# Designing a minibinder against a PilZ domain-containing protein

A tyrosine projects from a helix of this target, a PilZ domain-containing protein from Gammaproteobacteria. Around it lie basic side chains, a leucine and methionine patch, and a loop bearing a phenylalanine.

Target sequence: MPPLENADKPVKTNRKIILSGKNGQAHALLVDLSAQHAGVISQRGAKEGTELELIFEIPAFKQFVTLALSAVVSHRHRAKEGVYLKFSFTRNTPEEQAALEDFLAYKHRLLEMGRQQAHPHESLE

Starting binder, 76 residues: MSEQEYLQLIEYITDMAMYLALYKLEKKNKNKAKEIVKKINKEKENLKKILKEKFNNPEALKEIKRRLRRLRKLFQ

This is the structural model for those sequences.
């Protein structure tokens, strides 16, 4: 049985995101996303264990859906354009989870299509 | 709008167009859906190139907005 690496693989993105907490909101860049995690480049750091709400928009269910997901900082490191913060989602509603999975399925489908086009000579269709 | 904001707009609009093309067409005609996604990806790269080379040219920015508006209409 071939190993399916699963739909949990993160996808790259370049989307605006708002990080919302007790001390207000900050704008940042959503750079990767999976069903359980989000990667964010922020100008402001946050300590591991910090819980924030992540607010961003994705295409799902034929429309743009705004998600507001509770998440905790699980890892951080300095990056070229700020601080990379890895968030783990804490509790998603079924609707939020379904929207994430619909968007991720679309992104993985695009990646699959790009890989098929990247090997045209070997296929000789 | 800044250059980065234009880049995000280009990615946002082309992403929705590709999503809708796959959503509407893939089960009916997989090859047609692939062709449309390929065209939108090419348009995305063309728009990003125009932006990078001609960001300070108001006519180029107008053209980017016009082509994005056309993409938006294609899948309404």
């Amino acid at each position: 049985m071939p190993p399916l690496e699963n739909a949990d693989k993160p996808v790259k993105t370049n989307r605006k995101i708002i990080l919302s907490g007790k001390n207000g909101q900050a704008h940042a860049l959503l750079v990767d996303l999976s069903a359980q995690h989000a990667g964010v480049i922020s100008q402001r750091g946050a300590k591991e264990g910090t819980e924030l709400e992540l607010i961003f928009e994705i295409p799902a269910f034929k429309q743009f859906v705004t998600l507001a997901l509770s998440a905790v900082v699980s890892h951080r490191h300095r990056a070229k354009e700020g601080v990379y913060l890895k968030f783990s989602f804490t509790r998603n509603t079924p609707e939020e989870q379904a929207a994430l999975e619909d968007f991720l399925a679309y992104k993985h489908r695009l990646l699959e299509m790009g890989r098929q086009q990247a090997h045209p000579h070997e296929s000789l269709e | 709008m800044s250059e980065q904001e234009y880049l995000q707009l280009i990615e946002y609009i082309t992403d929705m167009a590709m999503y809708l093309a796959l959503y509407k067409l893939e089960k009916k005609n997989k090859n047609k859906a692939k062709e449309i996604v390929k065209k939108i990806n090419k348009e995305k790269e063309n728009l990003k190139k125009i932006l990078k080379e001609k960001f300070n040219n108001p006519e180029a920015l107008k053209e980017i907005k016009r082509r994005l508006r056309r993409l938006r209409k294609l899948f309404q």

The structures and outcomes below are computed predictions, with no affinity measurements behind them.

That tyrosine is the target's Tyr106. At the start, the binder's first helix lay against it through Asp15, Tyr19 and Leu22, while the second helix reached target Met113. Every substitution was made in the binder, and each step was built on and compared with the best design so far.

## Step 1: Leu22→Asn + Tyr23→Ile

Leu22→Asn + Tyr23→Ile ranked worse. Leu22 had nestled among the target's Tyr106, Arg109, Leu110 and Met113, and Tyr23 had rested on target Lys62. The variant could not be placed reliably. Polar asparagine probably suited the oily patch poorly, although either substitution could have been responsible.

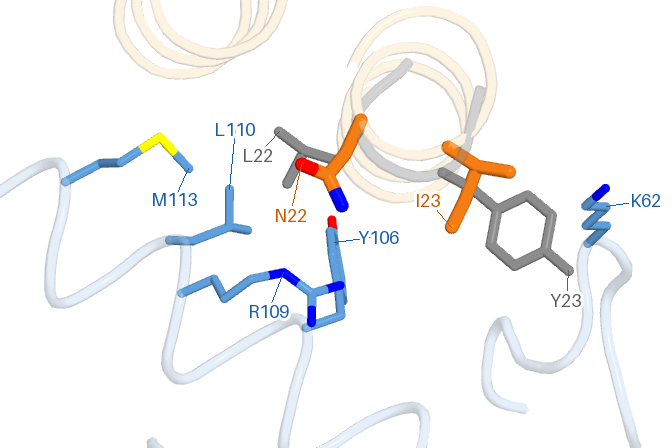
Leu22→Asn + Tyr23→Ile near target Lys62, Tyr106, Arg109, Leu110 and Met113, with old side chains gray, new ones orange and target residues blue. Throughout, dashed lines are the polar contacts of just the one model drawn; only those that persist from model to model count as bonds in the text.

## Step 2: Leu22→Trp + Lys30→Trp

Leu22→Trp + Lys30→Trp was inferior by the score, and again no dependable binding arrangement emerged. Lys30, on the second helix, had made no lasting target contact. Tryptophan may have been too bulky for leucine's place, but the pair did not isolate that effect.

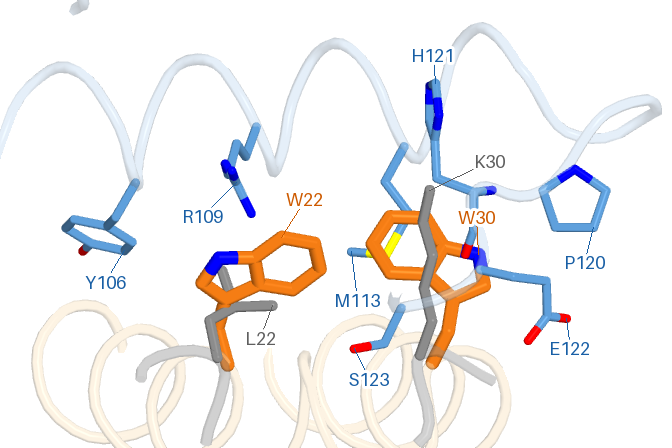
Leu22→Trp + Lys30→Trp with target Tyr106, Arg109, Met113 and Pro120 to Ser123.

## Step 3: Leu22→Gly

Leu22→Gly was predicted to be deleterious, leaving the binder's position uncertain. Glycine removes the side chain that had touched the target's Tyr106 helix, and it also tends to destabilize helices. Either effect could explain the loss.

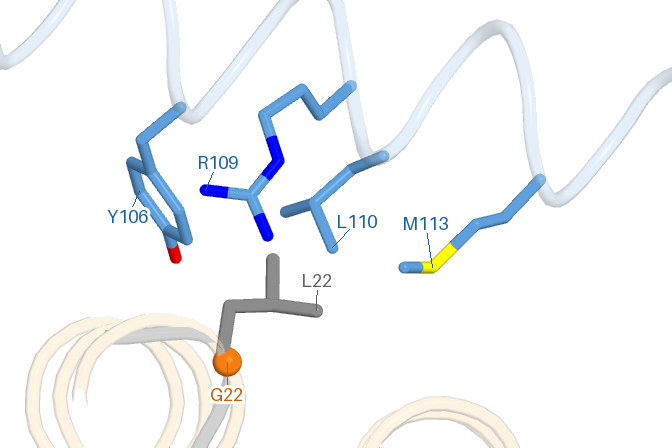
Leu22→Gly beside target Tyr106, Arg109, Leu110 and Met113.

## Step 4: Glu26→Asp + Lys30→Trp

Glu26→Asp + Lys30→Trp was predicted to be about neutral. Glu26 had formed a salt bridge with target Arg109, which the shorter aspartate only grazed. Meanwhile Trp30 settled against target Met113, and binder Met18 reached Tyr106. The new packing may have offset the lost bridge. The starting design was retained.

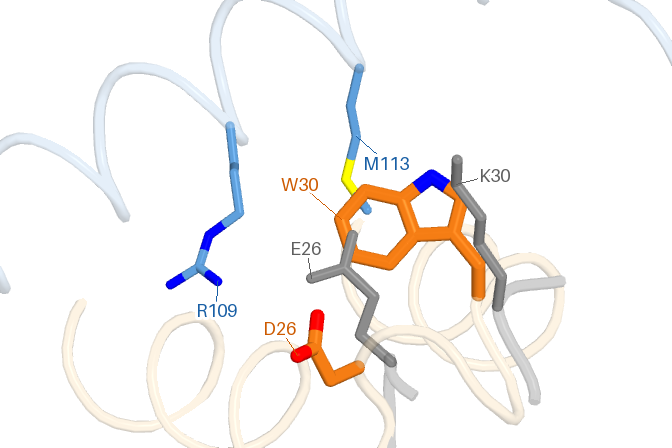
Glu26→Asp + Lys30→Trp with target Arg109 and Met113.

## Step 5: Asn41→Met

Asn41→Met ranked far better and became the best design so far. Asn41, on the second helix, had no consistent partner, whereas methionine lay against target Leu110 and Met113. Its long, flexible, nonpolar chain plausibly covered this patch as asparagine could not.

Elsewhere, binder Glu11 gained a salt bridge to target Lys107 and Met18 met Tyr106. The gain came despite binder Lys44 approaching the like-charged Lys107, Leu22 leaving Met113, and Lys34 losing a hydrogen bond to target Gln116.

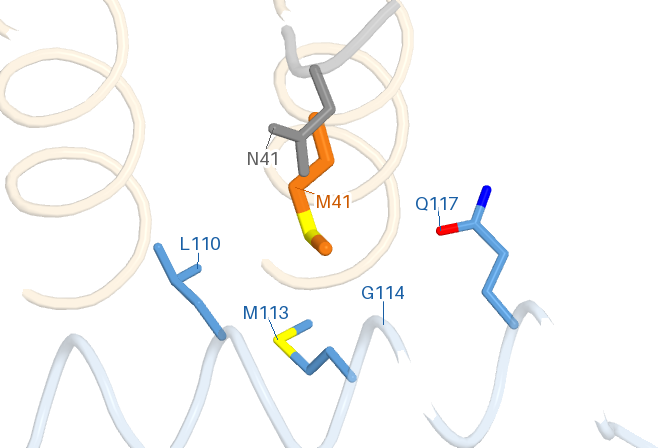
Asn41→Met with target Leu110, Met113, Gly114 and Gln117.

## Step 6: Tyr19→Phe

Tyr19→Phe made the binder far less likely to bind, by the model. Tyr19 had sat between the target's loop and helix, hydrogen-bonding to Asp102 and to the backbone of Phe61 and Lys62. Phenylalanine still touched the loop and Tyr106 but made none of those bonds, and binder Gln8 lost contact with target Leu29. The two side chains differ only by a hydroxyl, so that group appeared to be an important anchor.

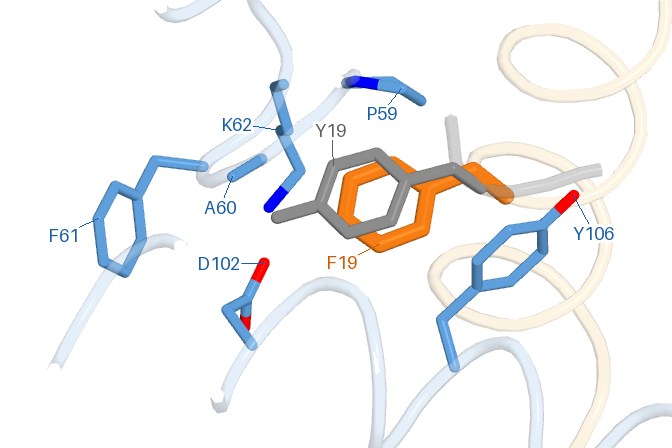
Tyr19→Phe with target Pro59 to Lys62, Asp102 and Tyr106.

## Step 7: Gln4→Lys

Gln4→Lys ranked worse. Near the start of the first helix, it traded a hydrogen bond with target Asn14 for a salt bridge with target Glu81. The contacts did not clearly explain the decline, though an exposed salt bridge often adds little because water already solvates both charges well.

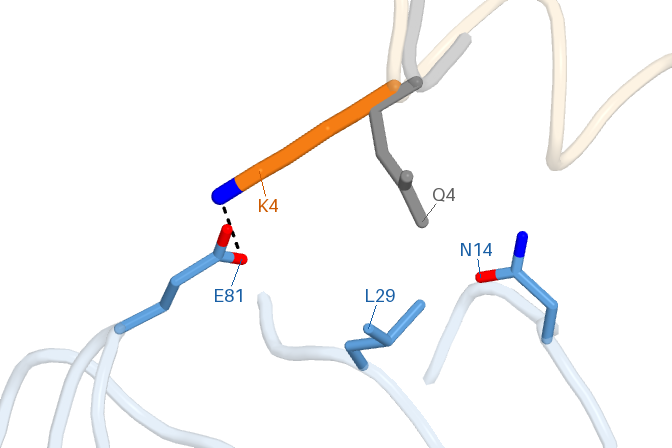
Gln4→Lys with target Asn14, Leu29 and Glu81.

## Step 8: Leu20→Arg + Leu22→Gln

Leu20→Arg + Leu22→Gln was far inferior by the score, with no trustworthy placement on the target. Leu20 had leaned on target Lys62, and Leu22 on Tyr106 and Arg109. Arginine may have repelled the lysine, and glutamine may have been too polar for its surroundings, but their effects could not be separated.

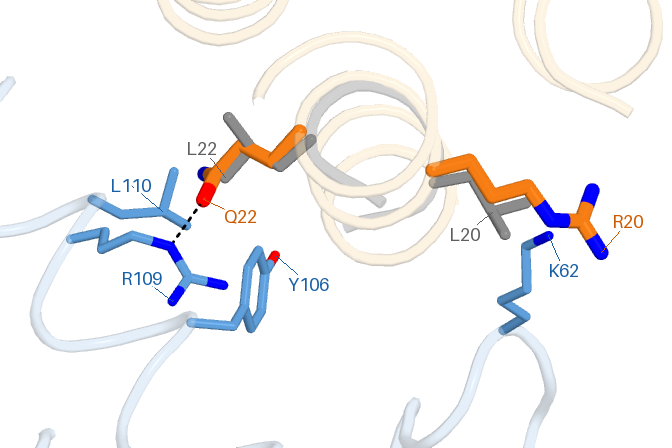
Leu20→Arg + Leu22→Gln with target Lys62, Tyr106, Arg109 and Leu110.

## Step 9: Glu26→Asp

Glu26→Asp alone was predicted to be strongly deleterious, and the binder no longer docked convincingly. Aspartate keeps the charge but is one carbon shorter, probably too short to bridge to target Arg109. Step 4 had tolerated it, but that variant carried Trp30 and lacked Met41, so the cost seemed to depend on context.

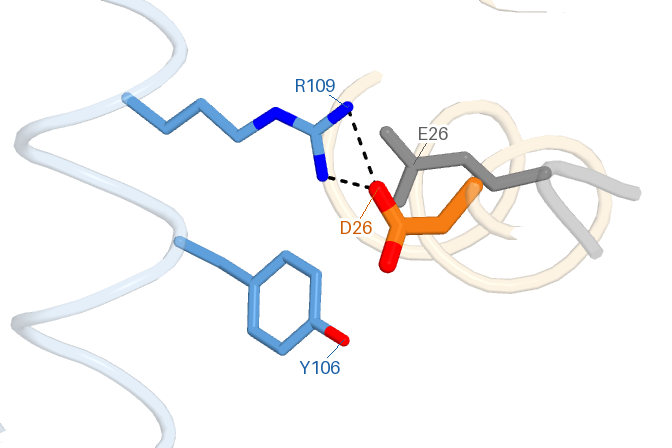
Glu26→Asp with target Tyr106 and Arg109.

## Step 10: Tyr19→Val

Tyr19→Val ranked far worse. Valine touched only target Pro59 and Tyr106, giving up all of tyrosine's hydrogen bonds, and binder Leu22 lost contact with Arg109. Together with step 6, this suggested that nonpolar packing alone was insufficient here.

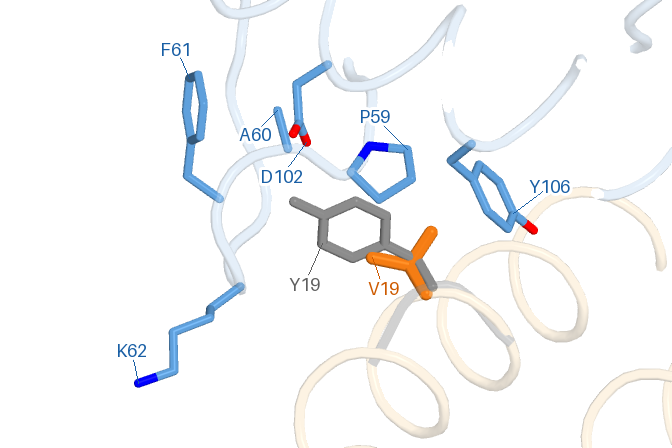
Tyr19→Val with target Pro59 to Lys62, Asp102 and Tyr106.

## Step 11: Leu22→Ile + Tyr23→Arg

Leu22→Ile + Tyr23→Arg was superior by the score and was carried forward. Isoleucine kept leucine's contacts with target Tyr106 and Arg109 and added Met113. Where Tyr23 had rested on target Lys62, arginine formed a salt bridge with Asp102 and a hydrogen bond to its backbone.

Binder Tyr19 now also lay against Lys62. Binder Lys44 drew away from target Lys107, while Lys30 and Lys34 approached the like-charged Arg109. Both substitutions made chemical sense, but neither could be credited alone.

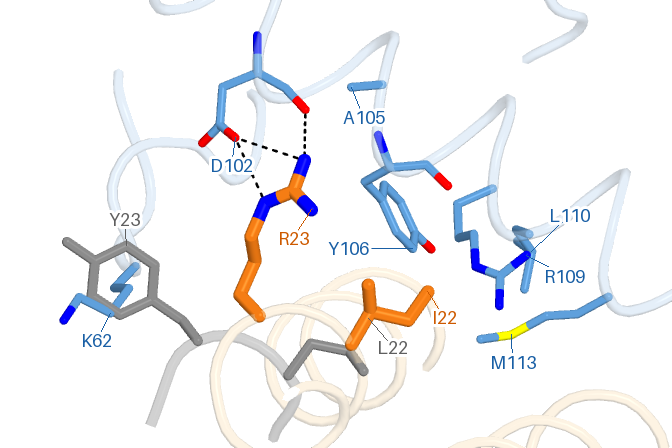
Leu22→Ile + Tyr23→Arg with target Lys62, Asp102, Tyr106, Arg109 and Met113.

## Step 12: Gln8→Lys

Gln8→Lys was far less likely to bind, by the model. Gln8 had touched target Asn14 and Leu29, but lysine found no stable partner and the binder shifted. Binder Gln4 and Glu11 lost Asn14, and Glu11 lost its bridge to Lys107. New contacts from Met16 to target Lys62 and from Lys34 to Gln116 did not compensate. Repulsion from the target's Arg15 and Lys16 was a possible cause.

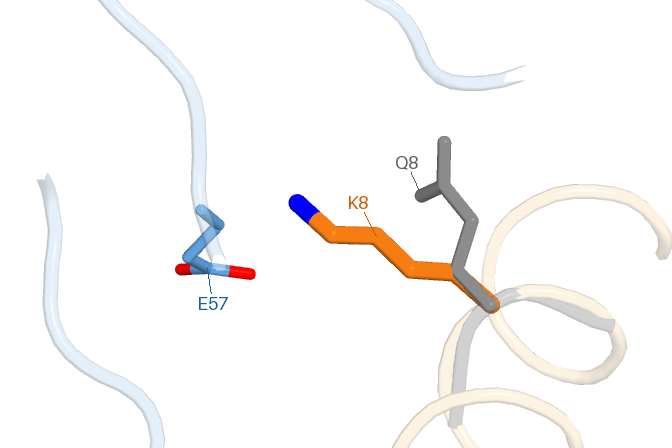
Gln8→Lys with target Glu57, the old binder laid onto the new pose.

## Step 13: Leu9→Glu

Leu9→Glu was predicted to be beneficial and was kept. Neither side chain held a steady target contact, so the effect was presumably indirect. Binder Glu11 gained a hydrogen bond to the backbone of target Asn14 but lost its bridge to Lys107. Binder Tyr12 left target Glu57 to lie against Arg15 and bond to the backbone of Lys16. Extra negative charge may have suited this basic region, but the contacts did not establish why.

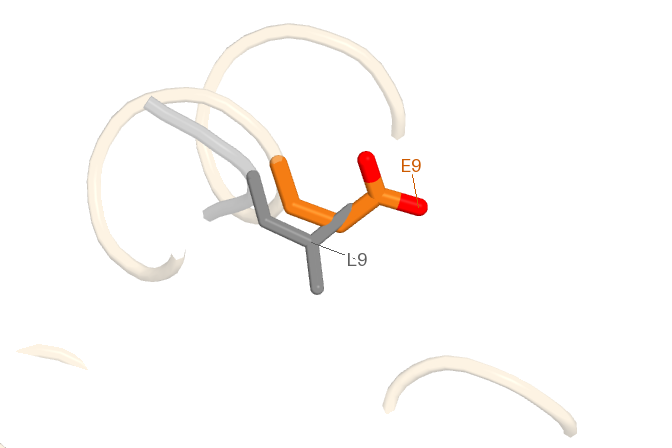
Leu9→Glu, with no target residue close enough to be drawn.

## Step 14: Asp15→Tyr + Tyr19→Leu

Asp15→Tyr + Tyr19→Leu ranked far worse and yielded no reliable arrangement of the complex. Binder Asp15 had formed salt bridges with target Arg15 and Lys107 and hydrogen bonds with Tyr106. Tyrosine lacks that charge, and leucine cannot make Tyr19's side-chain hydrogen bonds, so two polar anchors were removed together.

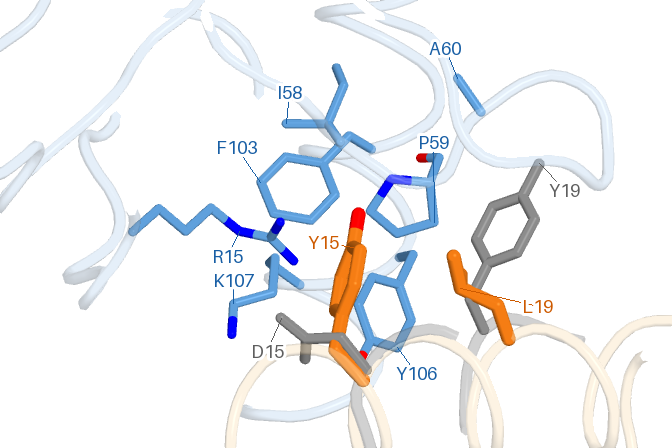
Asp15→Tyr + Tyr19→Leu laid onto the earlier design's pose, with target Arg15, Pro59, Ala60, Phe103, Tyr106 and Lys107.

## Step 15: Asp15→Leu

Asp15→Leu was far inferior by the score, and the binder's placement was again uncertain. With Tyr19 intact, this isolated the cost of replacing the aspartate. A carboxylate probably mattered because it could pair with both target Arg15 and Lys107, whereas leucine offered those charges no partner.

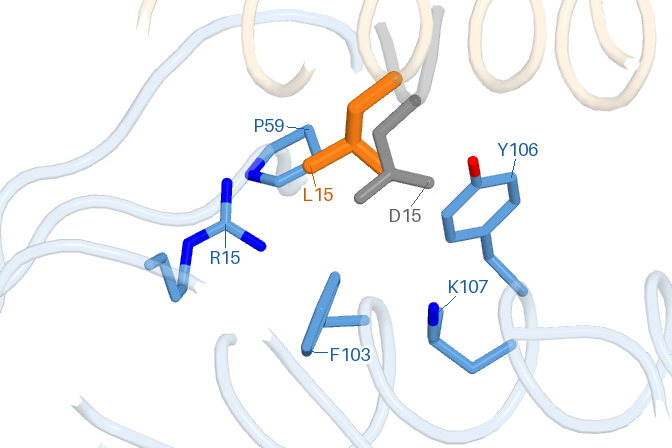
Asp15→Leu with target Arg15, Pro59, Phe103, Tyr106 and Lys107.

## Step 16: Gln8→Phe + Tyr12→Glu

Gln8→Phe + Tyr12→Glu ranked better and became the best design so far. Gln8 had by then touched target Asn14 and Lys16, and phenylalanine extended this to Arg15 and Leu29. Glu12 gave up tyrosine's contacts with target Arg15, Lys16 and Phe64 and sat near the like-charged Glu57. Binder Glu11 also lost its bond to the Asn14 backbone. The ring's broader packing offered the more obvious explanation, but neither substitution was tested alone.

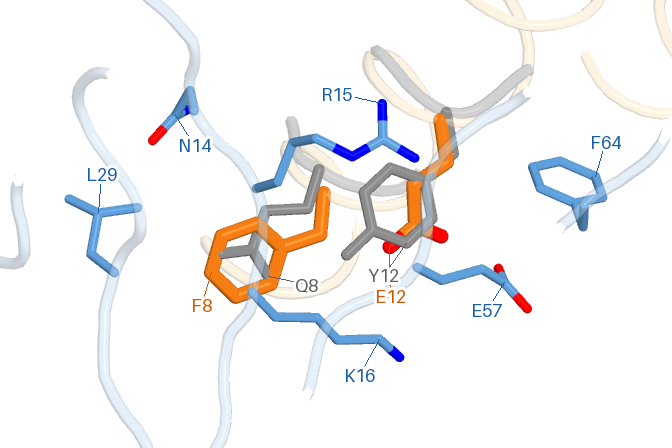
Gln8→Phe + Tyr12→Glu with target Asn14, Arg15, Lys16, Leu29, Glu57 and Phe64.

## The final design and what the target favors

The overall best design carried Gln8→Phe + Leu9→Glu + Tyr12→Glu + Leu22→Ile + Tyr23→Arg + Asn41→Met. It ranked far better than the start, and its interface was modelled with confidence.

Final sequence: MSEQEYLFEIEEITDMAMYLAIRKLEKKNKNKAKEIVKKIMKEKENLKKILKEKFNNPEALKEIKRRLRRLRKLFQ

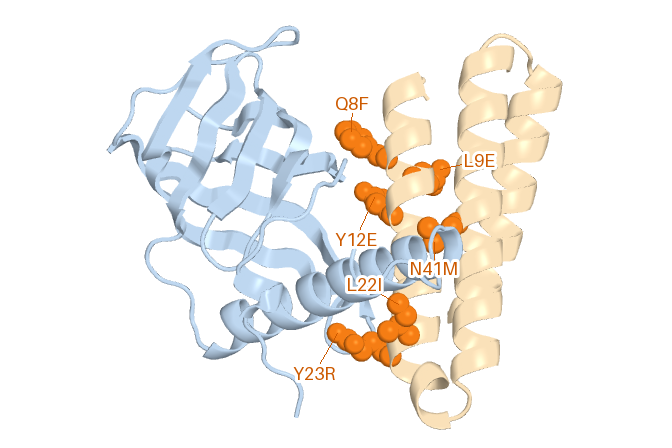
The final complex, with the target pale blue, the binder pale orange and side chains that differ from the start as orange spheres.

The predictions favor three polar anchors on the binder's first helix: Asp15 between target Arg15 and Lys107, Tyr19 bonding to Asp102 and the loop backbone, and Glu26 reaching Arg109. Beside target Tyr106, they favor a medium-sized aliphatic residue at position 22.

Methionine at position 41 gave the largest single gain, although its contacts with target Leu110 and Met113 were not among those seen in the final model. Glutamate at position 9 helped without direct contact. Arg23 facing target Asp102 and Phe8 over the target's Asn14, Arg15, Lys16 and Leu29 were favored only as members of pairs, with Ile22 and Glu12 respectively.

The predictions argue against removing the charge at position 15 or the hydroxyl at 19, shortening Glu26 on its own, and placing lysine at 4 or 8. Glycine at position 22 was also disfavored, as were the paired changes that put a polar or very bulky side chain there.